# Side-chain swaps in a nanobody against YbeY

The site on the rRNA maturation RNase YbeY from Candidatus Chisholmbacteria mixes aromatic and aliphatic side chains with charged ones. A binder must cover the nonpolar surface without leaving polar groups buried and unpaired. All structures and binding effects here are computed, not measured.

Target: MVKIVIRAEARFPVNRDRVRGAVGKVVDEYGVKEAVVNVIVVGKRQMAKLNRQWLGREGATDVLSFPLEDVESRESSQAGFVYPPDLPLMLGDVVVCWPEAIKQAAERNVLVDDEVAMLVEHGLRHLLGEHHD

Starting nanobody: QVQLVESGGGLVQAGGSLRLSCTASGRTYSIGVMAWFRQAPGKERDRVSAISRGGDYTWYHDSVKGRFTISRDNAKNTVYLQMNSLKPEDTAVYYCAAAQSIVEFVVNDYDYWGQGTQVTVSS

Structure prediction before any mutation:
Amino acid sequence: MVKIVIRAEARFPVNRDRVRGAVGKVVDEYGVKEAVVNVIVVGKRQMAKLNRQWLGREGATDVLSFPLEDVESRESSQAGFVYPPDLPLMLGDVVVCWPEAIKQAAERNVLVDDEVAMLVEHGLRHLLGEHHD
Amino acid sequence: QVQLVESGGGLVQAGGSLRLSCTASGRTYSIGVMAWFRQAPGKERDRVSAISRGGDYTWYHDSVKGRFTISRDNAKNTVYLQMNSLKPEDTAVYYCAAAQSIVEFVVNDYDYWGQGTQVTVSS
Repeated sequence: MVKIVIRAEARFPVNRDRVRGAVGKVVDEYGVKEAVVNVIVVGKRQMAKLNRQWLGREGATDVLSFPLEDVESRESSQAGFVYPPDLPLMLGDVVVCWPEAIKQAAERNVLVDDEVAMLVEHGLRHLLGEHHD
Repeated sequence: QVQLVESGGGLVQAGGSLRLSCTASGRTYSIGVMAWFRQAPGKERDRVSAISRGGDYTWYHDSVKGRFTISRDNAKNTVYLQMNSLKPEDTAVYYCAAAQSIVEFVVNDYDYWGQGTQVTVSS
């Protein structure tokens, strides 16, 4: 079971079903069975604050990914044996900047819900180890 | 339910070192960030340092950069704060705190707190 925690301020009308669908698509592609994923939707100020404090970068960006699981276990496609199935894997946080998603949806002439879903998918692929190219 | 227990505080002379430990127990799989806060008498509780669950992301308050190092041992569910070159102004009660997400910066963003451990730095 993949647990998807979505956090957004009320002023950001996130389509939660669309986000859950986006997460589900990516975790299925990677064969993930048990995990927790946080999707957090923020404004420009909060995104710039995250970018500066954790990454040393200035300004807001459209999406950030913060892997939160133990680094050692993320790198291998090795088939390890299944291990205590009652402990879900905390994959991490995907943080989407709502104003940037609005701007990018307008620039690409797509629905905001579709742009947010694309950003979530992109961010989640980063969490799942884009080292696989 | 998560419980946090701090240890390692004490009295030390200026220029000395201490290592604080914070061990988490309970439903720890939901913790995404752990942090150290400190509160001197008559002052607000301020964040000193923070570390992500995987250990990849660390943050330090400017007043402690270069002197304090935060680290994590996930096998023990324990976060450490190595405090070097201690100054009298570092005297405070140090609190361990935990939150679900990396989008947690201030006291009200943290859901779980330890009881605190006293650090006293004498001249």

Numbering is sequential along each chain, not by an antibody scheme. Swaps are made in the binder, on the best design so far, called the parent sequence.

## 1. I51P + G54R + S101P

In CDR2, I51 has no steady contact and G54 forms a backbone hydrogen bond with target L68; in CDR3, S101 hydrogen-bonds to target D93. The variant will presumably bind far more weakly than the parent sequence. No reliable pose emerges. Prolines may distort the backbone, but no swap is isolated.

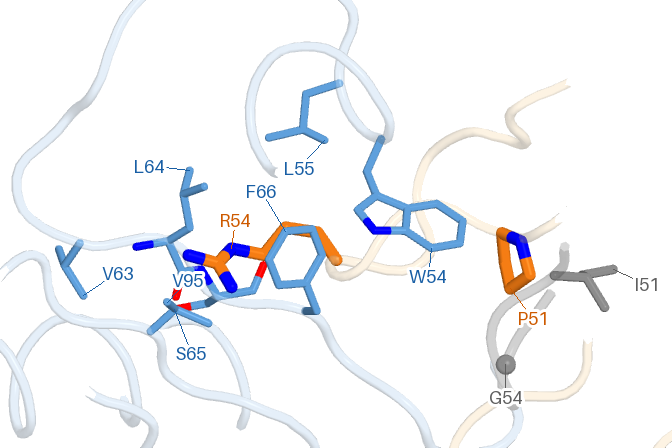
G54R and I51P laid onto the earlier pose near target W54, L55 and F66, with old side chains gray, new ones orange and target residues blue. In every panel, a dashed line is a polar contact in that particular model; the description keeps to bonds found in a majority of the models.

## 2. S52D + G54E

S52 in CDR2 grazes target L68, the backbone partner of binder G54. Predicted binding gets much worse. The complex has no dependable arrangement, possibly because two new carboxylates approach target E69 and D70.

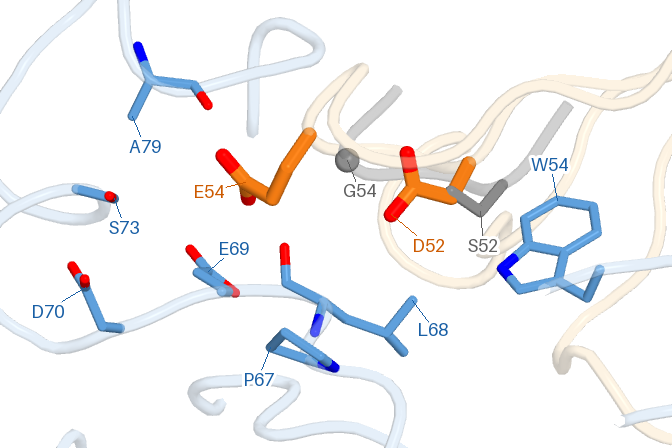
G54E and S52D near target L68, E69 and D70.

## 3. Y57R + F105W

Y57 in CDR2 lies against target W54, L55, F66 and P67, and F105 in CDR3 against target K49, L50, Q53 and W54. The computed verdict is strongly detrimental. The model cannot place the binder confidently; either charge on a nonpolar patch or a larger ring could be responsible.

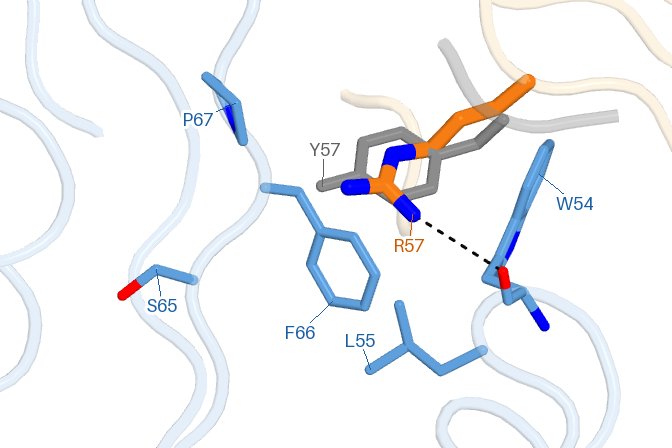
Y57R beside target W54, L55, F66 and P67.

## 4. S30T + Y57L

S30 in CDR1 brushes target M90, while Y57 covers the patch around target F66. The modelled grip neither tightens nor loosens. L57 keeps target W54 and F66 but gives up L55 and P67, and binder R53 gains a salt bridge to target E69. An aromatic ring appears dispensable here.

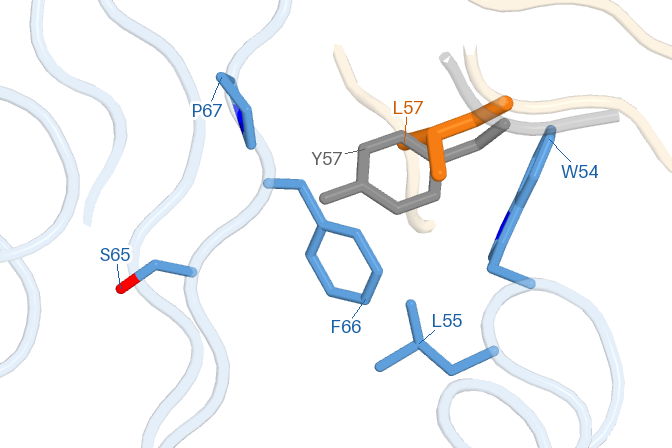
Y57L beside target W54, L55, F66 and P67.

## 5. Y29L + S101R + F105M

Y29 in CDR1 rests on target P88, S101 bonds to target D93, and F105 covers the helix bearing target L50. Much weaker binding is expected. No trustworthy pose remains. Arginine may crowd the serine's position, though losing two rings could matter as much.

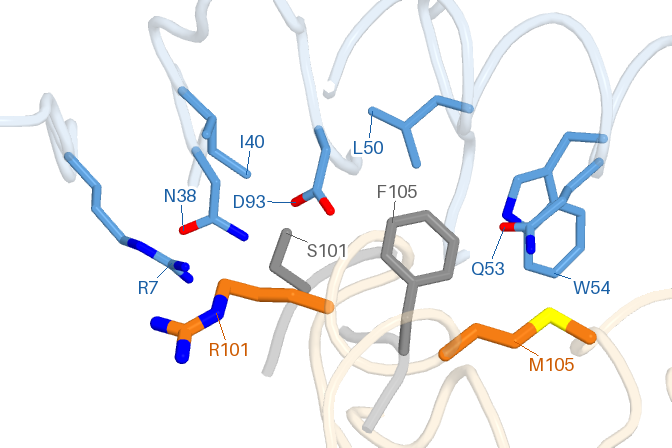
F105M and S101R among target R7, L50, W54 and D93.

## 6. V107N

V107 in CDR3 has no lasting target contact. With asparagine, predicted binding gets worse. N107 hydrogen-bonds to target Q46, but binder S101 switches from target D93 to R7, and binder F105 loses target K49 and L50. The rearrangement may cost more than the new bond returns.

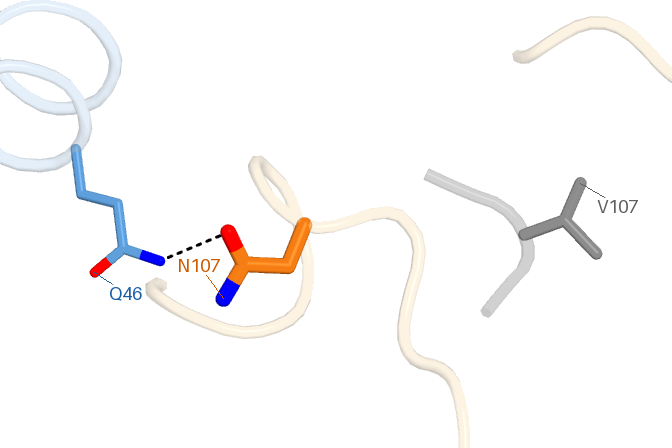
V107N near target Q46, with the old binder laid onto the new pose.

## 7. I102R

I102 in CDR3 packs against target W54, F66 and D93, and its backbone hydrogen-bonds to target W54 and D93. The swap is computed to be severely detrimental. No convincing pose survives, suggesting that this aromatic-lined space rejects a long, charged side chain despite the nearby aspartate.

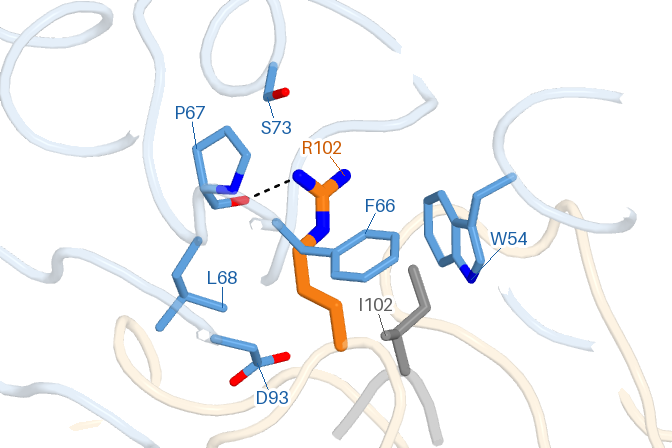
I102R among target W54, F66, L68 and D93.

## 8. S52D + G54Y + Y57L

Binder S52 and G54 adjoin target L68, and Y57 covers the patch around target F66. The predicted grip loosens sharply. The binder's placement is uncertain. Since Y57L is tolerated in variant 4, suspicion falls on the aspartate or the loss of glycine.

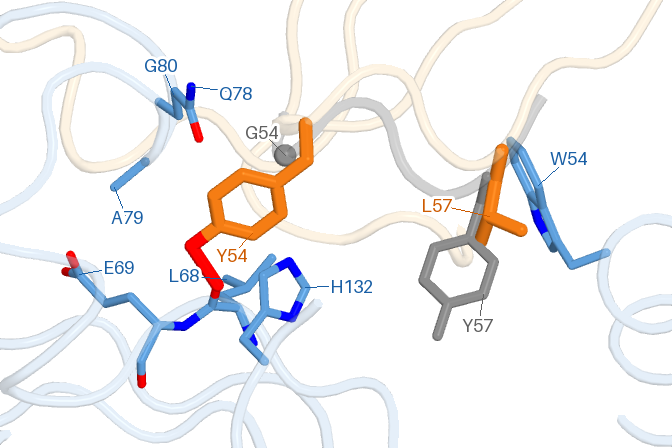
G54Y and Y57L near target W54, L68 and E69.

## 9. G32S

G32 in CDR1 just reaches target L68. The variant will presumably bind on par with the parent sequence. S32 hydrogen-bonds to target N38 and D93 while binder S101 lets go of D93, so the gain may amount to an exchange.

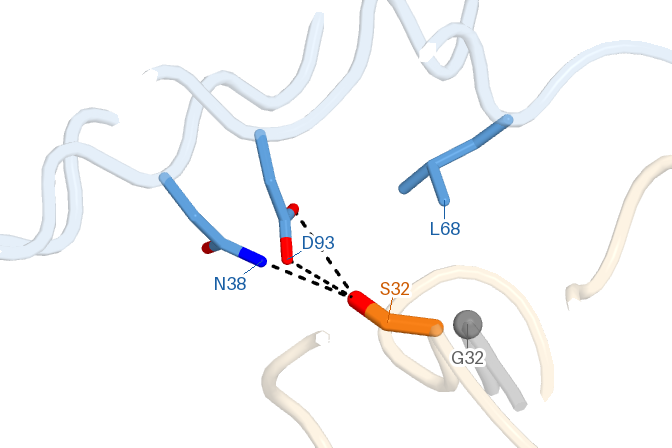
G32S beside target N38, L68 and D93.

## 10. Q100R

Q100 in CDR3 hydrogen-bonds to target N38. Predicted binding stays about where it was. R100 only skims target N38 and L68, which suggests the glutamine's bond contributes little.

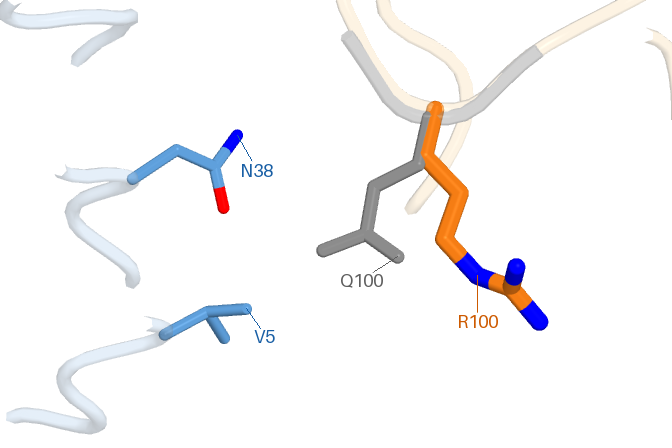
Q100R near target V5 and N38.

## 11. G32L

This swap also replaces the glycine at the edge of target L68. The computed verdict is heavily detrimental. No credible pose is found. The space apparently admits serine but not a bulky, nonpolar branch beside target D93.

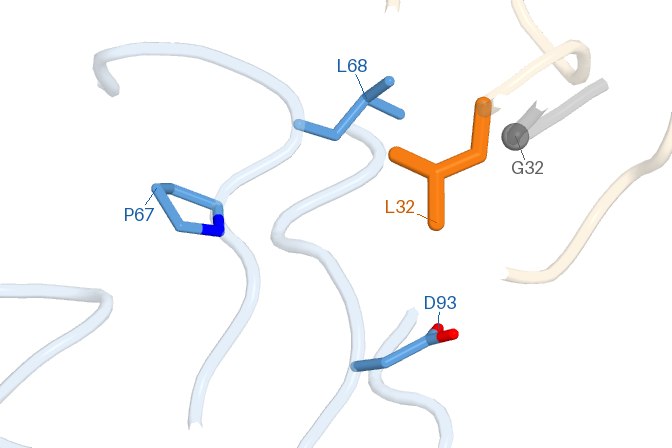
G32L near target P67, L68 and D93.

## 12. Q100L + I102M + V107N

In CDR3, Q100 bonds to target N38, I102 sits against target W54, F66 and D93, and V107 has no steady partner. The modelled grip tightens, and this variant becomes the parent sequence.

M102 retains both backbone bonds and the aromatic packing, N107 bonds to target Q46, and L100 makes no persistent contact. Binder R53 trades target M90 for a salt bridge with E69, and binder S101 moves to target R7. Because V107N alone is unfavorable, the benefit probably involves one or both of the other swaps; flexible methionine may fit the rings better.

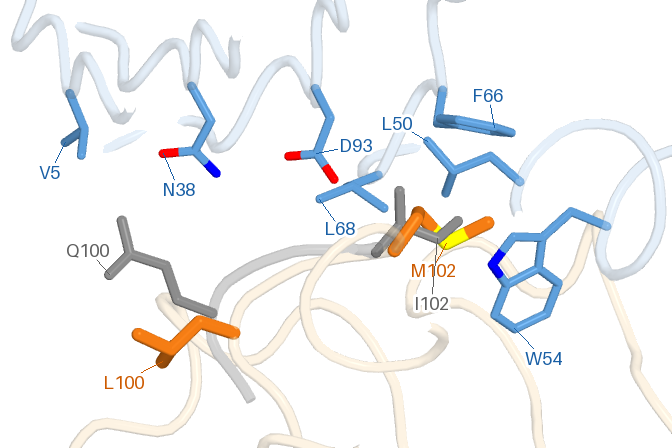
I102M and Q100L among target N38, W54, F66 and D93.

## 13. N107Y

The newly installed N107 hydrogen-bonds to target Q46. Far weaker binding than the parent sequence is expected. Y107 instead leans on target R7, and the backbone bond between binder G54 and target L68 disappears. The large ring may shift the binder enough to disturb CDR2.

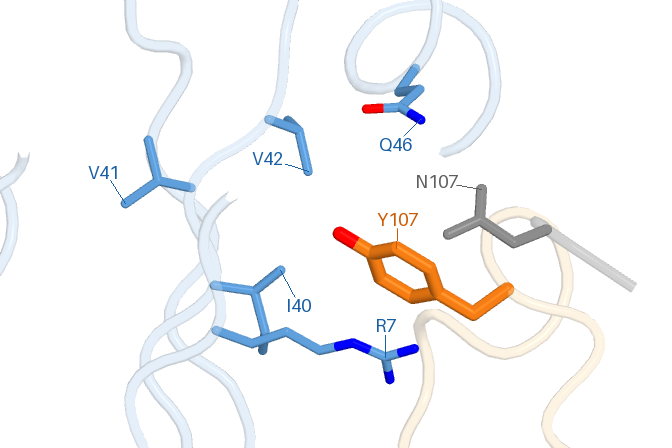
N107Y near target R7, I40 and Q46.

## 14. Y29F

Y29 in CDR1 rests against target P88. Computed binding is essentially unchanged. F29 leaves that proline and only brushes target M90, implying that this contact is peripheral.

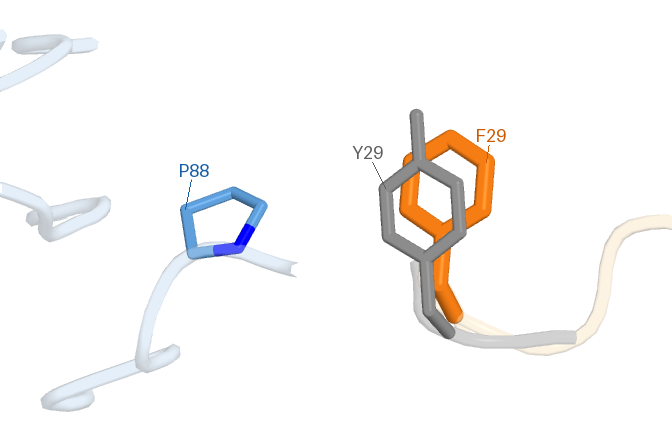
Y29F near target P88.

## 15. D56K

D56 in CDR2 makes glancing contact with target P67. The predicted effect is beneficial, and the swap is carried forward. K56 forms a salt bridge with target E130, and binder R53 regains target M90. Reversing the charge plausibly turns repulsion into attraction.

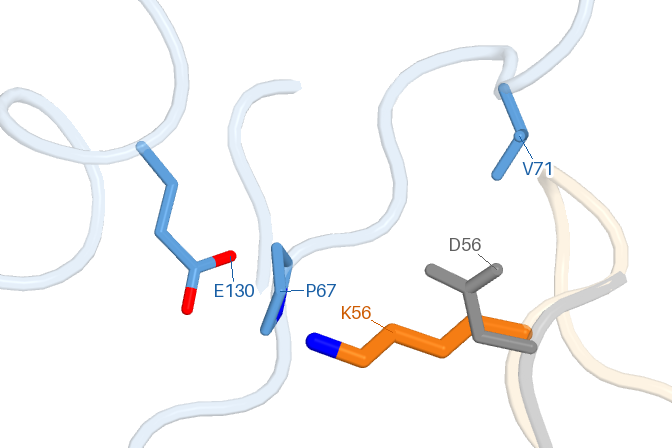
D56K near target P67, V71 and E130.

## 16. V33Q + Y110F

V33 in CDR1 lies against target W54; Y110 in CDR3 has no steady contact. The predicted grip tightens, and both swaps are kept. Q33 still packs against W54, and F110 remains without a partner. Binder A50 gains target W54 and binder F105 gains target K49 and L50, while binder V103 and V106 shed contacts. Indirect repacking may explain the gain, but neither swap can be credited alone.

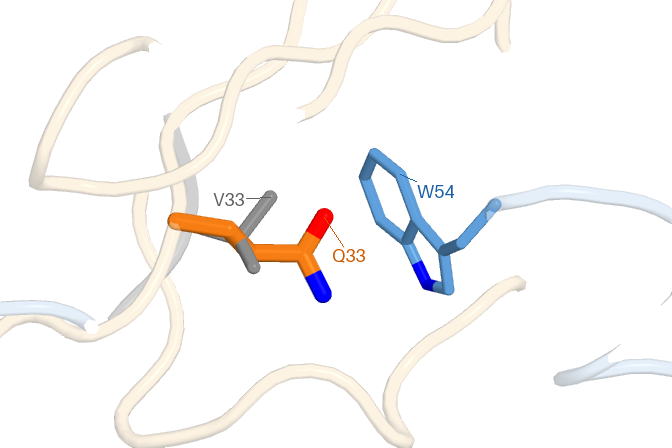
V33Q beside target W54.

## The resulting design

Variant 16 is the best overall, carrying V33Q + D56K + Q100L + I102M + V107N + Y110F. Its interface is confidently modelled, and it is predicted to bind far better than the start.

Final nanobody: QVQLVESGGGLVQAGGSLRLSCTASGRTYSIGQMAWFRQAPGKERDRVSAISRGGKYTWYHDSVKGRFTISRDNAKNTVYLQMNSLKPEDTAVYYCAAALSMVEFVNNDFDYWGQGTQVTVSS

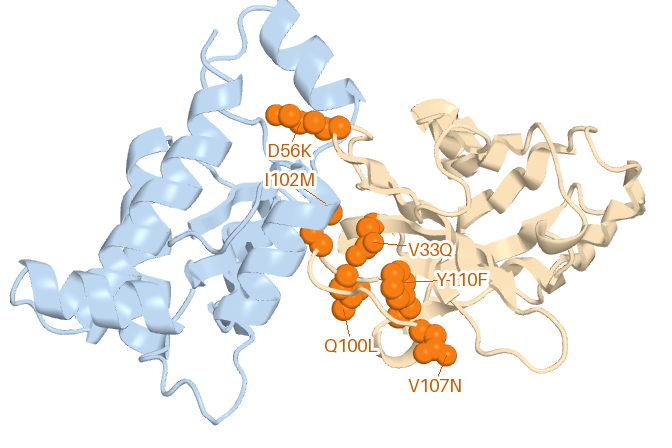
The final complex, with the target pale blue, the binder pale orange and side chains that differ from the start as orange spheres.

## What the predictions favor

The interface centers on target W54, surrounded by binder Q33, A50, Y57, W59 and M102. The predictions favor nonpolar side chains at binder 57 and 102, both facing target F66, with V103 and F105 covering target L50. Around this core, lysine at binder 56 pairs with target E130, and binder E104 with target R7. Binder G54 and M102 supply backbone hydrogen bonds. Positions 29 and 100 appear more forgiving.

The swaps to avoid are arginine at binder 102, leucine at 32 and tyrosine at 107. Binder S52, G54, S101 and F105 are best left alone, though their replacements fare poorly only in combinations that leave the cause open. A new hydrogen bond does not by itself improve predicted binding; the surrounding contacts matter too.